Side-chain changes in an antibody Fv against ForF

A phenylalanine projects from a helix of ForF, a protein from Sulfurihydrogenibium, and both chains of this antibody Fv gather around it. All structures and binding outcomes here are computed predictions, and none has been measured in an assay.

Target, possibly a single domain of the protein: MELKEKLQKVQEKLENANINPDIDLEFFFFDENSNPLTKPYILVKYYPTETDVRESKIELSQSLLNEDVDNIVGFITFQIENFESEIDSVEFGGE

Starting Fv: VH: EVQLVESGGGLVKPGGSLKLSCAASGFTFSSYTMSWVRQTPEKRLEWVAMILAKSGATYYPDSVKGRFTISRDNAKNTLYLQMSSLRSEDTAMYYCARQDPGNRLEYWGQGTLVTVSS VL: DIQMTQSPASQSASLGESVTITCLASQTIKDYLAWYQQKPGKSPQLLIYAASNLADGVPSRFSGSGSGTKFSFKISSLQAEDFVSYYCQQGYSHRLTFGGGTKLEIK

In silico complex, binder last:
């Protein structure tokens, strides 16, 4: 699978995932000509309250990009939930 | 007090199936990612399944993918591992574990033994 | 998958000595590394998370360090109950992996 097609499928799966509605994802995968960026990443914005935002950057390393689509999506989803849980436990009291 | 209690282990023939259960108490079960980890007779630890708290996404290593299914019933505070097409190399002590912030397995049950033997 | 190479596989030491156990990751795992103790017949017990943070109730003679690919776990002033097995685990990837373990034996 070519890198462009792989990144398109990763973005599609994440956009269709049942992600926490308090999470916004911004995908930095392609340039203006739809060519893959050399260092693709996702910006995660978490809104734990109506007025608070916390941001995290998930960089897609070359070793990760060599994995299949489902493993790449799984890694990203795992990082998102870890980020949420860290914010919830550290800043708003653990559950 | 956090408690995790596994059950459902036993002796099974190759190709057979088993369903493990993990009863959870002392915490808000639905808020935590849960994993199954097994320990082989050689004392190696191997993660075999994960289910995320919020999305419910499930993950498996290649060694069990397609044969094992993790699931949870948040109303019953119970985690499950359905195992099928069992092989002798699946013989192990199976632990359920609660995954806490910082990507750590904070609490483990005492385990349930699965023996796959003809 | 991320391989965790733990060394040594076994180590002898005397009461009161210090020991260091090492884990190497096949790629960066940032600081997403945990250390576990396992006593015979018991499940693993968390000692260290995020490479260097002591879990609740863990004595201060246990410590961890490192980031990226190389991590160290140290026990200072060994007590009798410390001569058991230890494992590292990376949680950077959803596909969790463990080191092969270190059995600590009394001389």
């Amino acid at each position: 699978m070519e890198l462009k097609e792989k990144l398109q499928k990763v973005q599609e799966k994440l956009e269709n995932a049942n992600i926490n509605p308090d999470i916004d994802l911004e995908f930095f995968f392609f340039d203006e000509n739809s060519n893959p960026l050399t260092k693709p990443y996702i910006l995660v914005k978490y809104y734990p309250t109506e007025t608070d935002v916390r941001e995290s950057k998930i960089e897609l390393s070359q070793s990760l990009l060599n994995e299949d689509v489902d493993n790449i999506v799984g890694f990203i989803t795992f990082q998102i939930e870890n980020f949420e849980s860290e914010i919830d436990s550290v800043e708003f009291g653990g559950e | 007090e956090v408690q995790l209690v596994e059950s459902g282990g036993g002796l099974v023939k190759p190709g057979g199936s088993l369903k493990l259960s993990c009863a959870a108490s002392g915490f808000t079960f639905s808020s935590y990612t849960m994993s199954w980890v097994r320990q082989t007779p050689e004392k190696r630890l191997e993660w075999v399944a994960m289910i995320l708290a919020k999305s419910g996404a499930t993950y498996y290593p290649d060694s069990v993918k397609g044969r094992f299914t993790i699931s949870r019933d948040n109303a019953k505070n119970t985690l499950y591992l359905q195992m099928s097409s069992l092989r002798s190399e699946d013989t192990a002590m199976y632990y359920c574990a609660r995954q806490d912030p910082g990507n750590r397995l904070e609490y483990w049950g005492q385990g349930t033994l699965v023996t796959v033997s003809s | 998958d991320i391989q965790m190479t733990q060394s040594p596989a076994s180590q002898s030491a005397s009461l009161g000595e210090s020991v260091t156990i090492t884990c190497l990751a096949s790629q960066t795992i940032k600081d997403y590394l945990a250390w576990y103790q396992q006593k015979p017949g018991k499940s693993p017990q968390l000692l260290i998370y995020a490479a260097s943070n002591l879990a609740d109730g863990v004595p201060s003679r246990f410590s961890g360090s490192g980031s990226g690919t190389k991590f160290s776990f140290k026990i200072s002033s060994l007590q009798a109950e410390d001569f058991v097995s230890y494992y590292c685990q990376q949680g950077y990837s959803h596909r969790l992996t463990f080191g092969g373990g270190t059995k600590l034996e009394i001389k």

Antibody residues carry H: for the heavy chain or L: for the light, and target residues have no prefix. Numbering runs sequentially along each chain, without an antibody scheme.

That phenylalanine is F78, and at the start H:M50, H:L52, H:Q99, H:N103 and L:H94 surround it. To one side, H:Y59 lies over G74 and L:Y92 leans on F75. To the other, the surface turns acidic, with CDR-H2 meeting E81, E84 and D88, and CDR-H3 reaching E86. Each design is made from the best one so far, the parent sequence.

1. The first design combines L:G91I and L:H94A, and it ranks far below the parent sequence for predicted binding. In the parent's CDR-L3, L:G91 grazes F78, while L:H94 rests against N71, G74, F75 and F78 and hydrogen-bonds to the F75 backbone. The variant has no reliable placement on the target. Alanine cannot make that bond and isoleucine may crowd F78, but their effects cannot be separated.

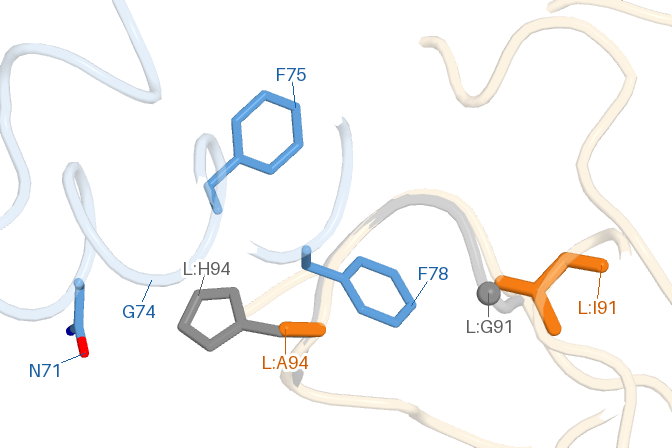
L:H94A and L:G91I overlaid on the parent's pose, with old side chains in gray, new ones in orange, and target residues N71, G74, F75 and F78 in blue. These views use one predicted model apiece and draw its polar contacts as dashes; some don't hold up in repeat predictions, and the text doesn't count them.

2. With L:H94L alone, the Fv is predicted to bind far less tightly than the parent sequence. Again no dependable complex emerges. Leucine offers hydrophobic bulk for F75 and F78 but has no polar group for the helix backbone, which suggests that bulk alone is insufficient here.

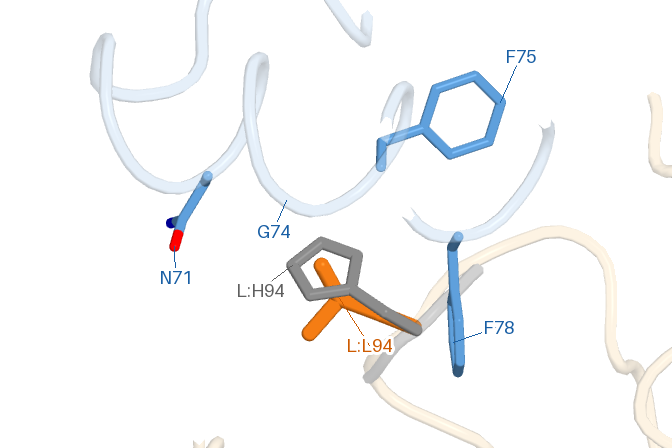
L:H94L beside target residues N71, G74, F75 and F78.

3. H:Y59F moves predicted binding upward, and the change is carried forward. This CDR-H2 ring lies on G74 with or without its hydroxyl. Glycine leaves a flat patch of helix that an aromatic ring can cover, and the hydroxyl may have been costly to desolvate, though the unchanged contact does not explain the gain.

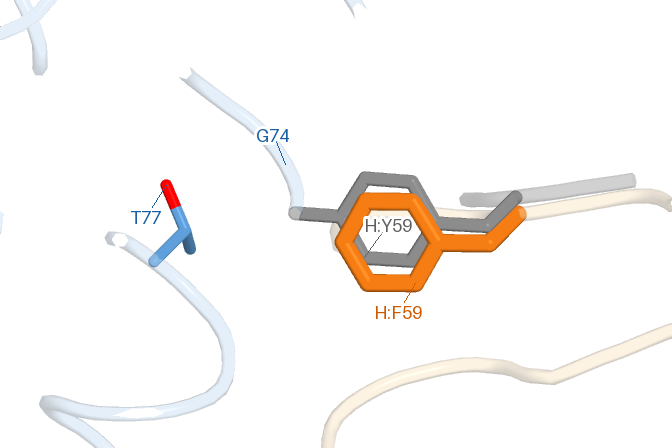
H:Y59F near target residues G74 and T77.

4. The H:K54R design is expected to perform worse against the target than the parent sequence. Arginine reproduces what lysine does in CDR-H2: a backbone hydrogen bond to E81, packing against E81 and E84, and salt bridges to E84 and D88. The contacts give no reason for the decline, and lysine stays.

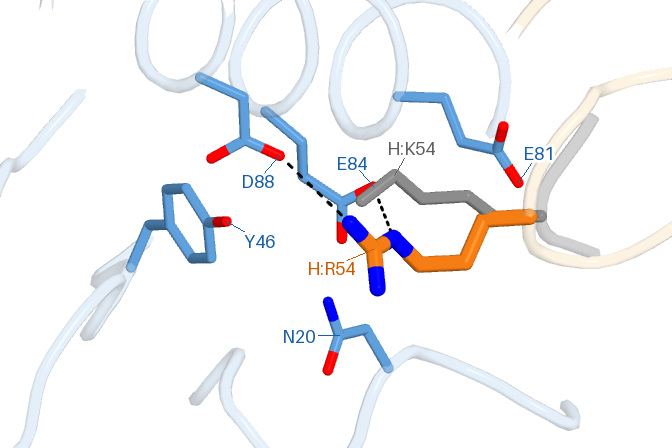
H:K54R among target residues N20, Y46, E81, E84 and D88.

5. Pairing H:F59V with L:Y32G gives a design that ranks far lower for modelled binding than its parent. Valine removes the ring over G74, and glycine removes a CDR-L1 tyrosine that only brushes E86. Either lost coverage or a looser loop could be responsible, and the new pose is too uncertain to interpret.

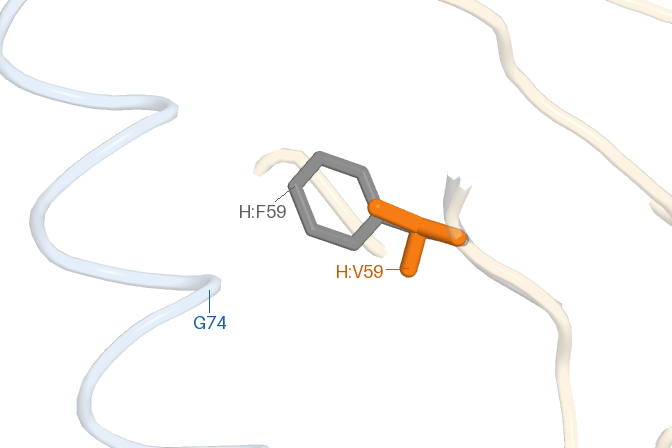
H:F59V superimposed on the parent's pose, next to target residue G74.

6. H:N103S together with L:Y92T is predicted to bind much less tightly than the parent sequence. In CDR-H3, asparagine sits against F78 and N82 and hydrogen-bonds to N82, whereas serine hardly reaches either. Threonine in CDR-L3 keeps the backbone bond to Q79 but gives up tyrosine's packing on F75. H:A53 gains a backbone bond to E81, apparently too little to offset the two shortened side chains.

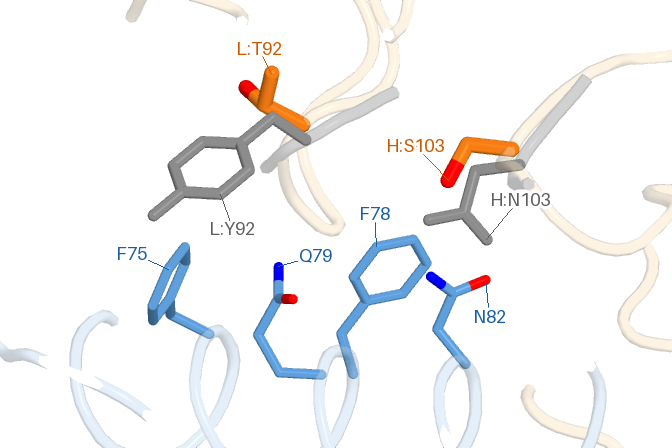
L:Y92T and H:N103S with target residues F75, F78, Q79 and N82.

7. H:D100W raises computed binding and joins the parent sequence. The CDR-H3 aspartate has no persistent contact with the target, while tryptophan reaches S89. Elsewhere, H:A53 gains a backbone hydrogen bond to E81 and L:R95 bonds to N71, although H:N103 stops packing against N82. The benefit plausibly comes from added contact surface, from removing a negative charge near an acidic helix, or from both.

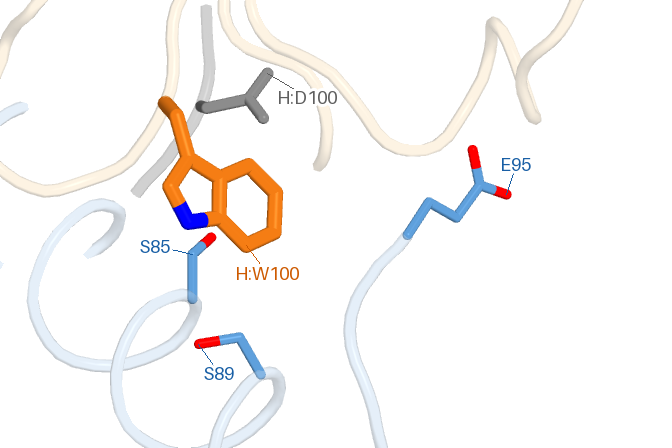
H:D100W near target residues S85, S89 and E95.

8. H:K54R, now made alongside the inherited H:W100, performs far worse in the prediction than the parent sequence. Lysine still engages E81, E84 and D88, but this time the arginine variant cannot be placed with confidence. Since the charge is conserved, the shape of the cationic group may matter.

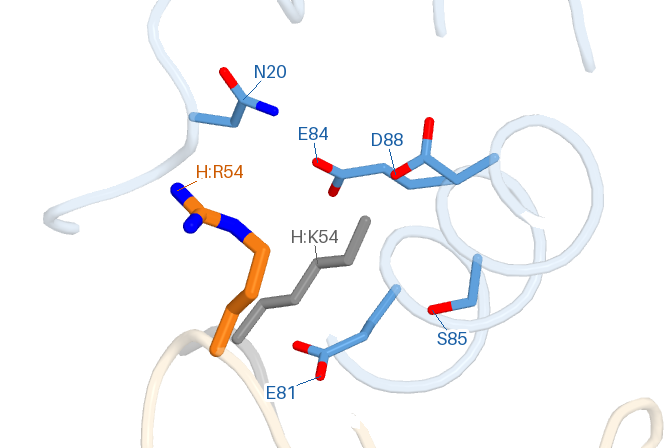
H:K54R laid onto the parent's pose, with target residues N20, E81, E84, S85 and D88.

9. Compared with the parent sequence, the design carrying H:L52V and H:F59R ranks far lower for predicted binding. H:L52 normally fits against T77, F78 and E81, and H:F59 covers G74. The variant yields no trustworthy pose. Valine may be too short and arginine poorly suited to an uncharged patch, but this pair cannot apportion the loss.

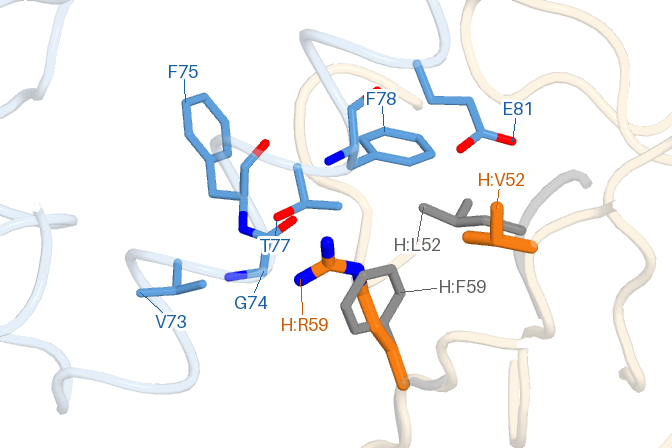
H:L52V and H:F59R overlaid on the parent's pose, around target residues G74, T77, F78 and E81.

10. With H:K54N and L:S93T, the Fv is expected to bind far more weakly than the parent sequence. Asparagine lacks the charge that pairs lysine with E84 and D88, and threonine adds a branch where the CDR-L3 serine skims F75 and F78. Either could disturb the interface, which is no longer modelled convincingly.

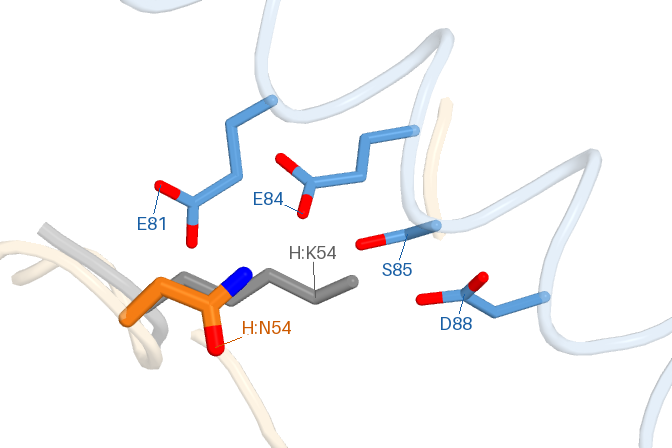
H:K54N placed on the parent's pose, facing target residues E81, E84, S85 and D88.

11. H:F59L plus H:P101R sends predicted binding sharply downward. Leucine replaces the flat ring on G74, while a long, flexible arginine replaces the proline resting on S85 and E86. No reliable pose results. Proline may help shape CDR-H3, and in this pairing, at least, extra positive charge near the acidic surface is not enough.

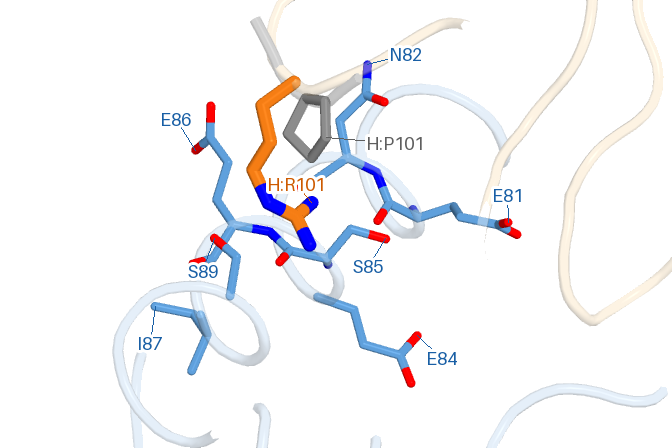
H:P101R superimposed on the parent's pose, among target residues including N82, S85, E86 and S89.

12. The H:F27R design is predicted to perform on par with the parent sequence. Neither side chain at this CDR-H1 position keeps steady contact with the target, which fits the neutral result. Phenylalanine is retained.

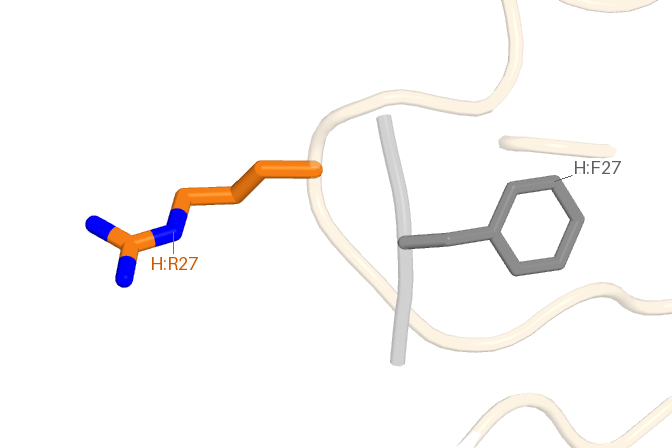
H:F27R with the parent laid onto the new pose, and no target residue near enough to draw.

13. L:H94Q with L:L96F ranks above the parent sequence for computed binding, and both changes are kept. Glutamine preserves the packing on G74, F75 and F78, and hydrogen-bonds to the backbone of N71 where histidine used that of F75. L:F96 settles against F78, which leucine only grazed. Farther away, H:F27 now meets E95, and H:Y32 and H:R98 bond to its backbone. The H:A53 bond to E81, the H:K54 bridge to D88 and the L:R95 bond to N71 disappear. Enclosing F78 while keeping a polar anchor is a reasonable explanation, but neither change is tested alone.

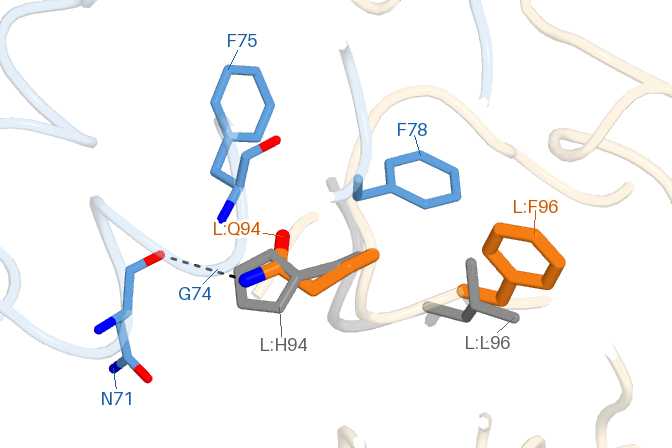
L:H94Q and L:L96F against target residues N71, G74, F75 and F78.

14. The H:S55D variant is modelled as binding less tightly than the parent sequence. This CDR-H2 serine hydrogen-bonds to E81 through both backbone and side chain, whereas aspartate loses those bonds and lies against T77, probably because the carboxylates repel. H:A53 picks up E81 and H:N103 packs against F78, but H:F27 and H:R98 release E95, and H:W100 leaves S85.

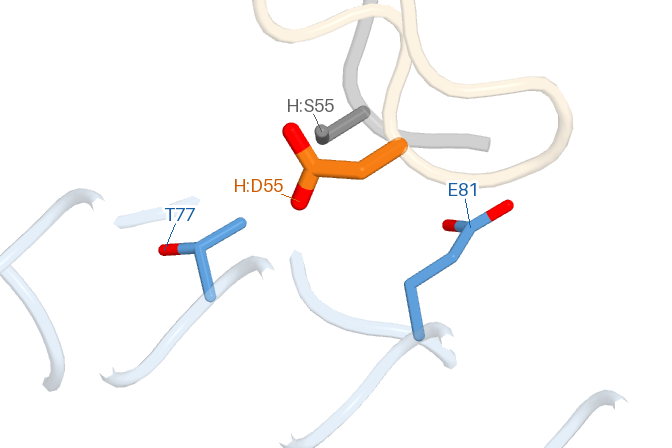
H:S55D beside target residues T77 and E81.

15. H:L52A lowers predicted binding steeply. Leucine spans T77, F78 and E81, while alanine manages only a glancing touch on E81, presumably leaving a gap beside F78. H:F27 and H:R98 again lose E95, and H:W100 loses S85. New contacts from H:A53 to E81, H:K54 to D88 and H:N103 to F78 do not compensate.

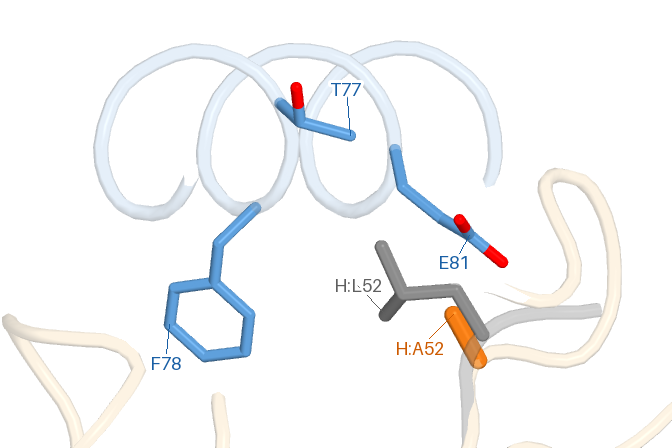
H:L52A with target residues T77, F78 and E81.

16. H:L52V on its own is expected to perform far worse than the parent sequence. Valine stays against E81 but no longer packs on T77 or F78. H:K54 trades its hold on E81 for a bridge to D88, H:W100 takes up contact with E95 as H:F27 loses it, and H:N103 meets F78. Taken with alanine, this suggests that the position needs leucine's reach as well as its hydrophobicity.

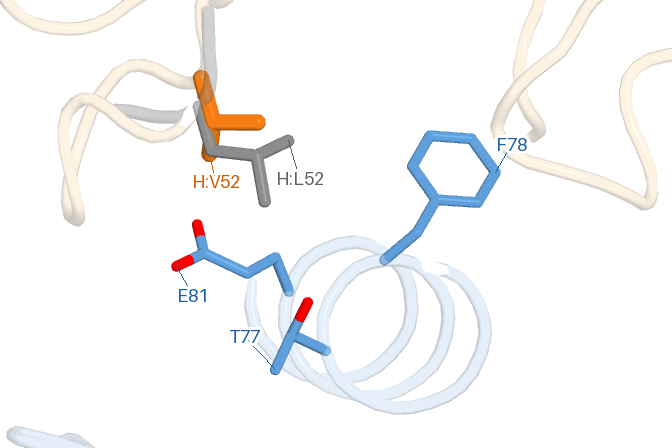
H:L52V facing target residues T77, F78 and E81.

17. Set against the parent sequence, H:F59W ranks lower for predicted binding. The larger ring extends from G74 onto T77 and F78, just as H:L52 loses its packing on those same residues. L:Q27 also loses its hydrogen bond to S63. Tryptophan seems to gain its contacts by displacing a better-fitting neighbour.

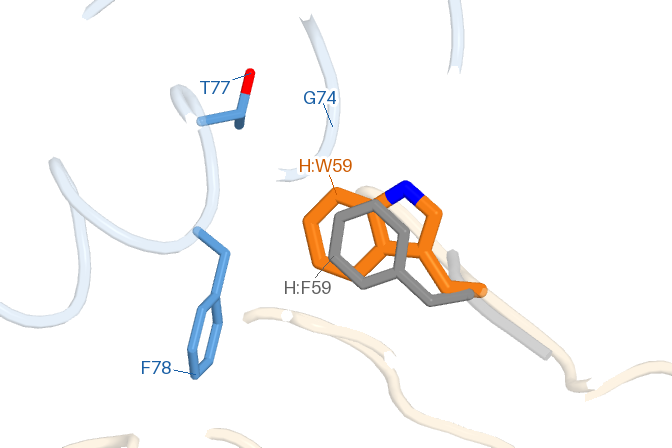
H:F59W over target residues G74, T77 and F78.

The best design overall is design 13, which carries H:Y59F, H:D100W, L:H94Q and L:L96F. It ranks far above the starting Fv for predicted binding, and its interface is modelled with confidence.

Final Fv: VH: EVQLVESGGGLVKPGGSLKLSCAASGFTFSSYTMSWVRQTPEKRLEWVAMILAKSGATFYPDSVKGRFTISRDNAKNTLYLQMSSLRSEDTAMYYCARQWPGNRLEYWGQGTLVTVSS VL: DIQMTQSPASQSASLGESVTITCLASQTIKDYLAWYQQKPGKSPQLLIYAASNLADGVPSRFSGSGSGTKFSFKISSLQAEDFVSYYCQQGYSQRFTFGGGTKLEIK

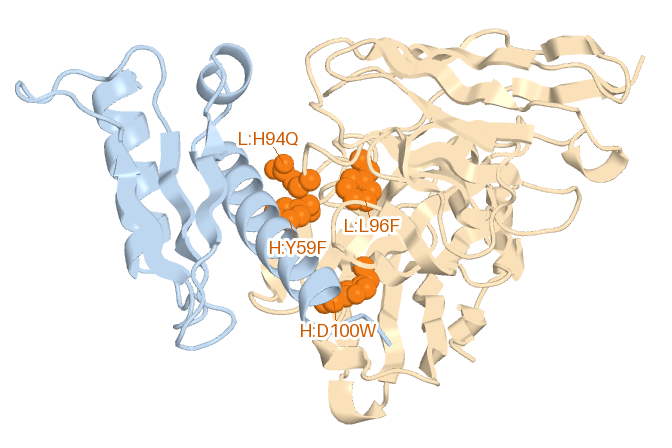
The whole final complex, with the target in pale blue, the binder in pale orange, and side chains that differ from the start as orange spheres.

The predictions favor a binder that encloses F78 with well-fitted hydrophobic side chains, here H:M50, H:L52 and L:F96. Beside them, H:F59 covers G74 better than tyrosine or tryptophan does, and L:Y92 lays a ring against F75. Position L:94 appears to need a side chain that can both pack and hydrogen-bond to the helix backbone, such as histidine, or glutamine in company with L:F96.

Along the acidic stretch, the predictions favor lysine at H:54 for E84, serine at H:55 for E81, and tryptophan over aspartate at H:100 near S89. The best design also keeps H:P101 against the helix and H:N103 bonded to N82 and E86, though these were changed only in pairs, and its heavy chain holds the terminal E95. The things to avoid are a shorter side chain at H:52, a purely hydrophobic one at L:94, arginine at H:54, aspartate next to the target's carboxylates, and a ring at H:59 large enough to compete with H:L52.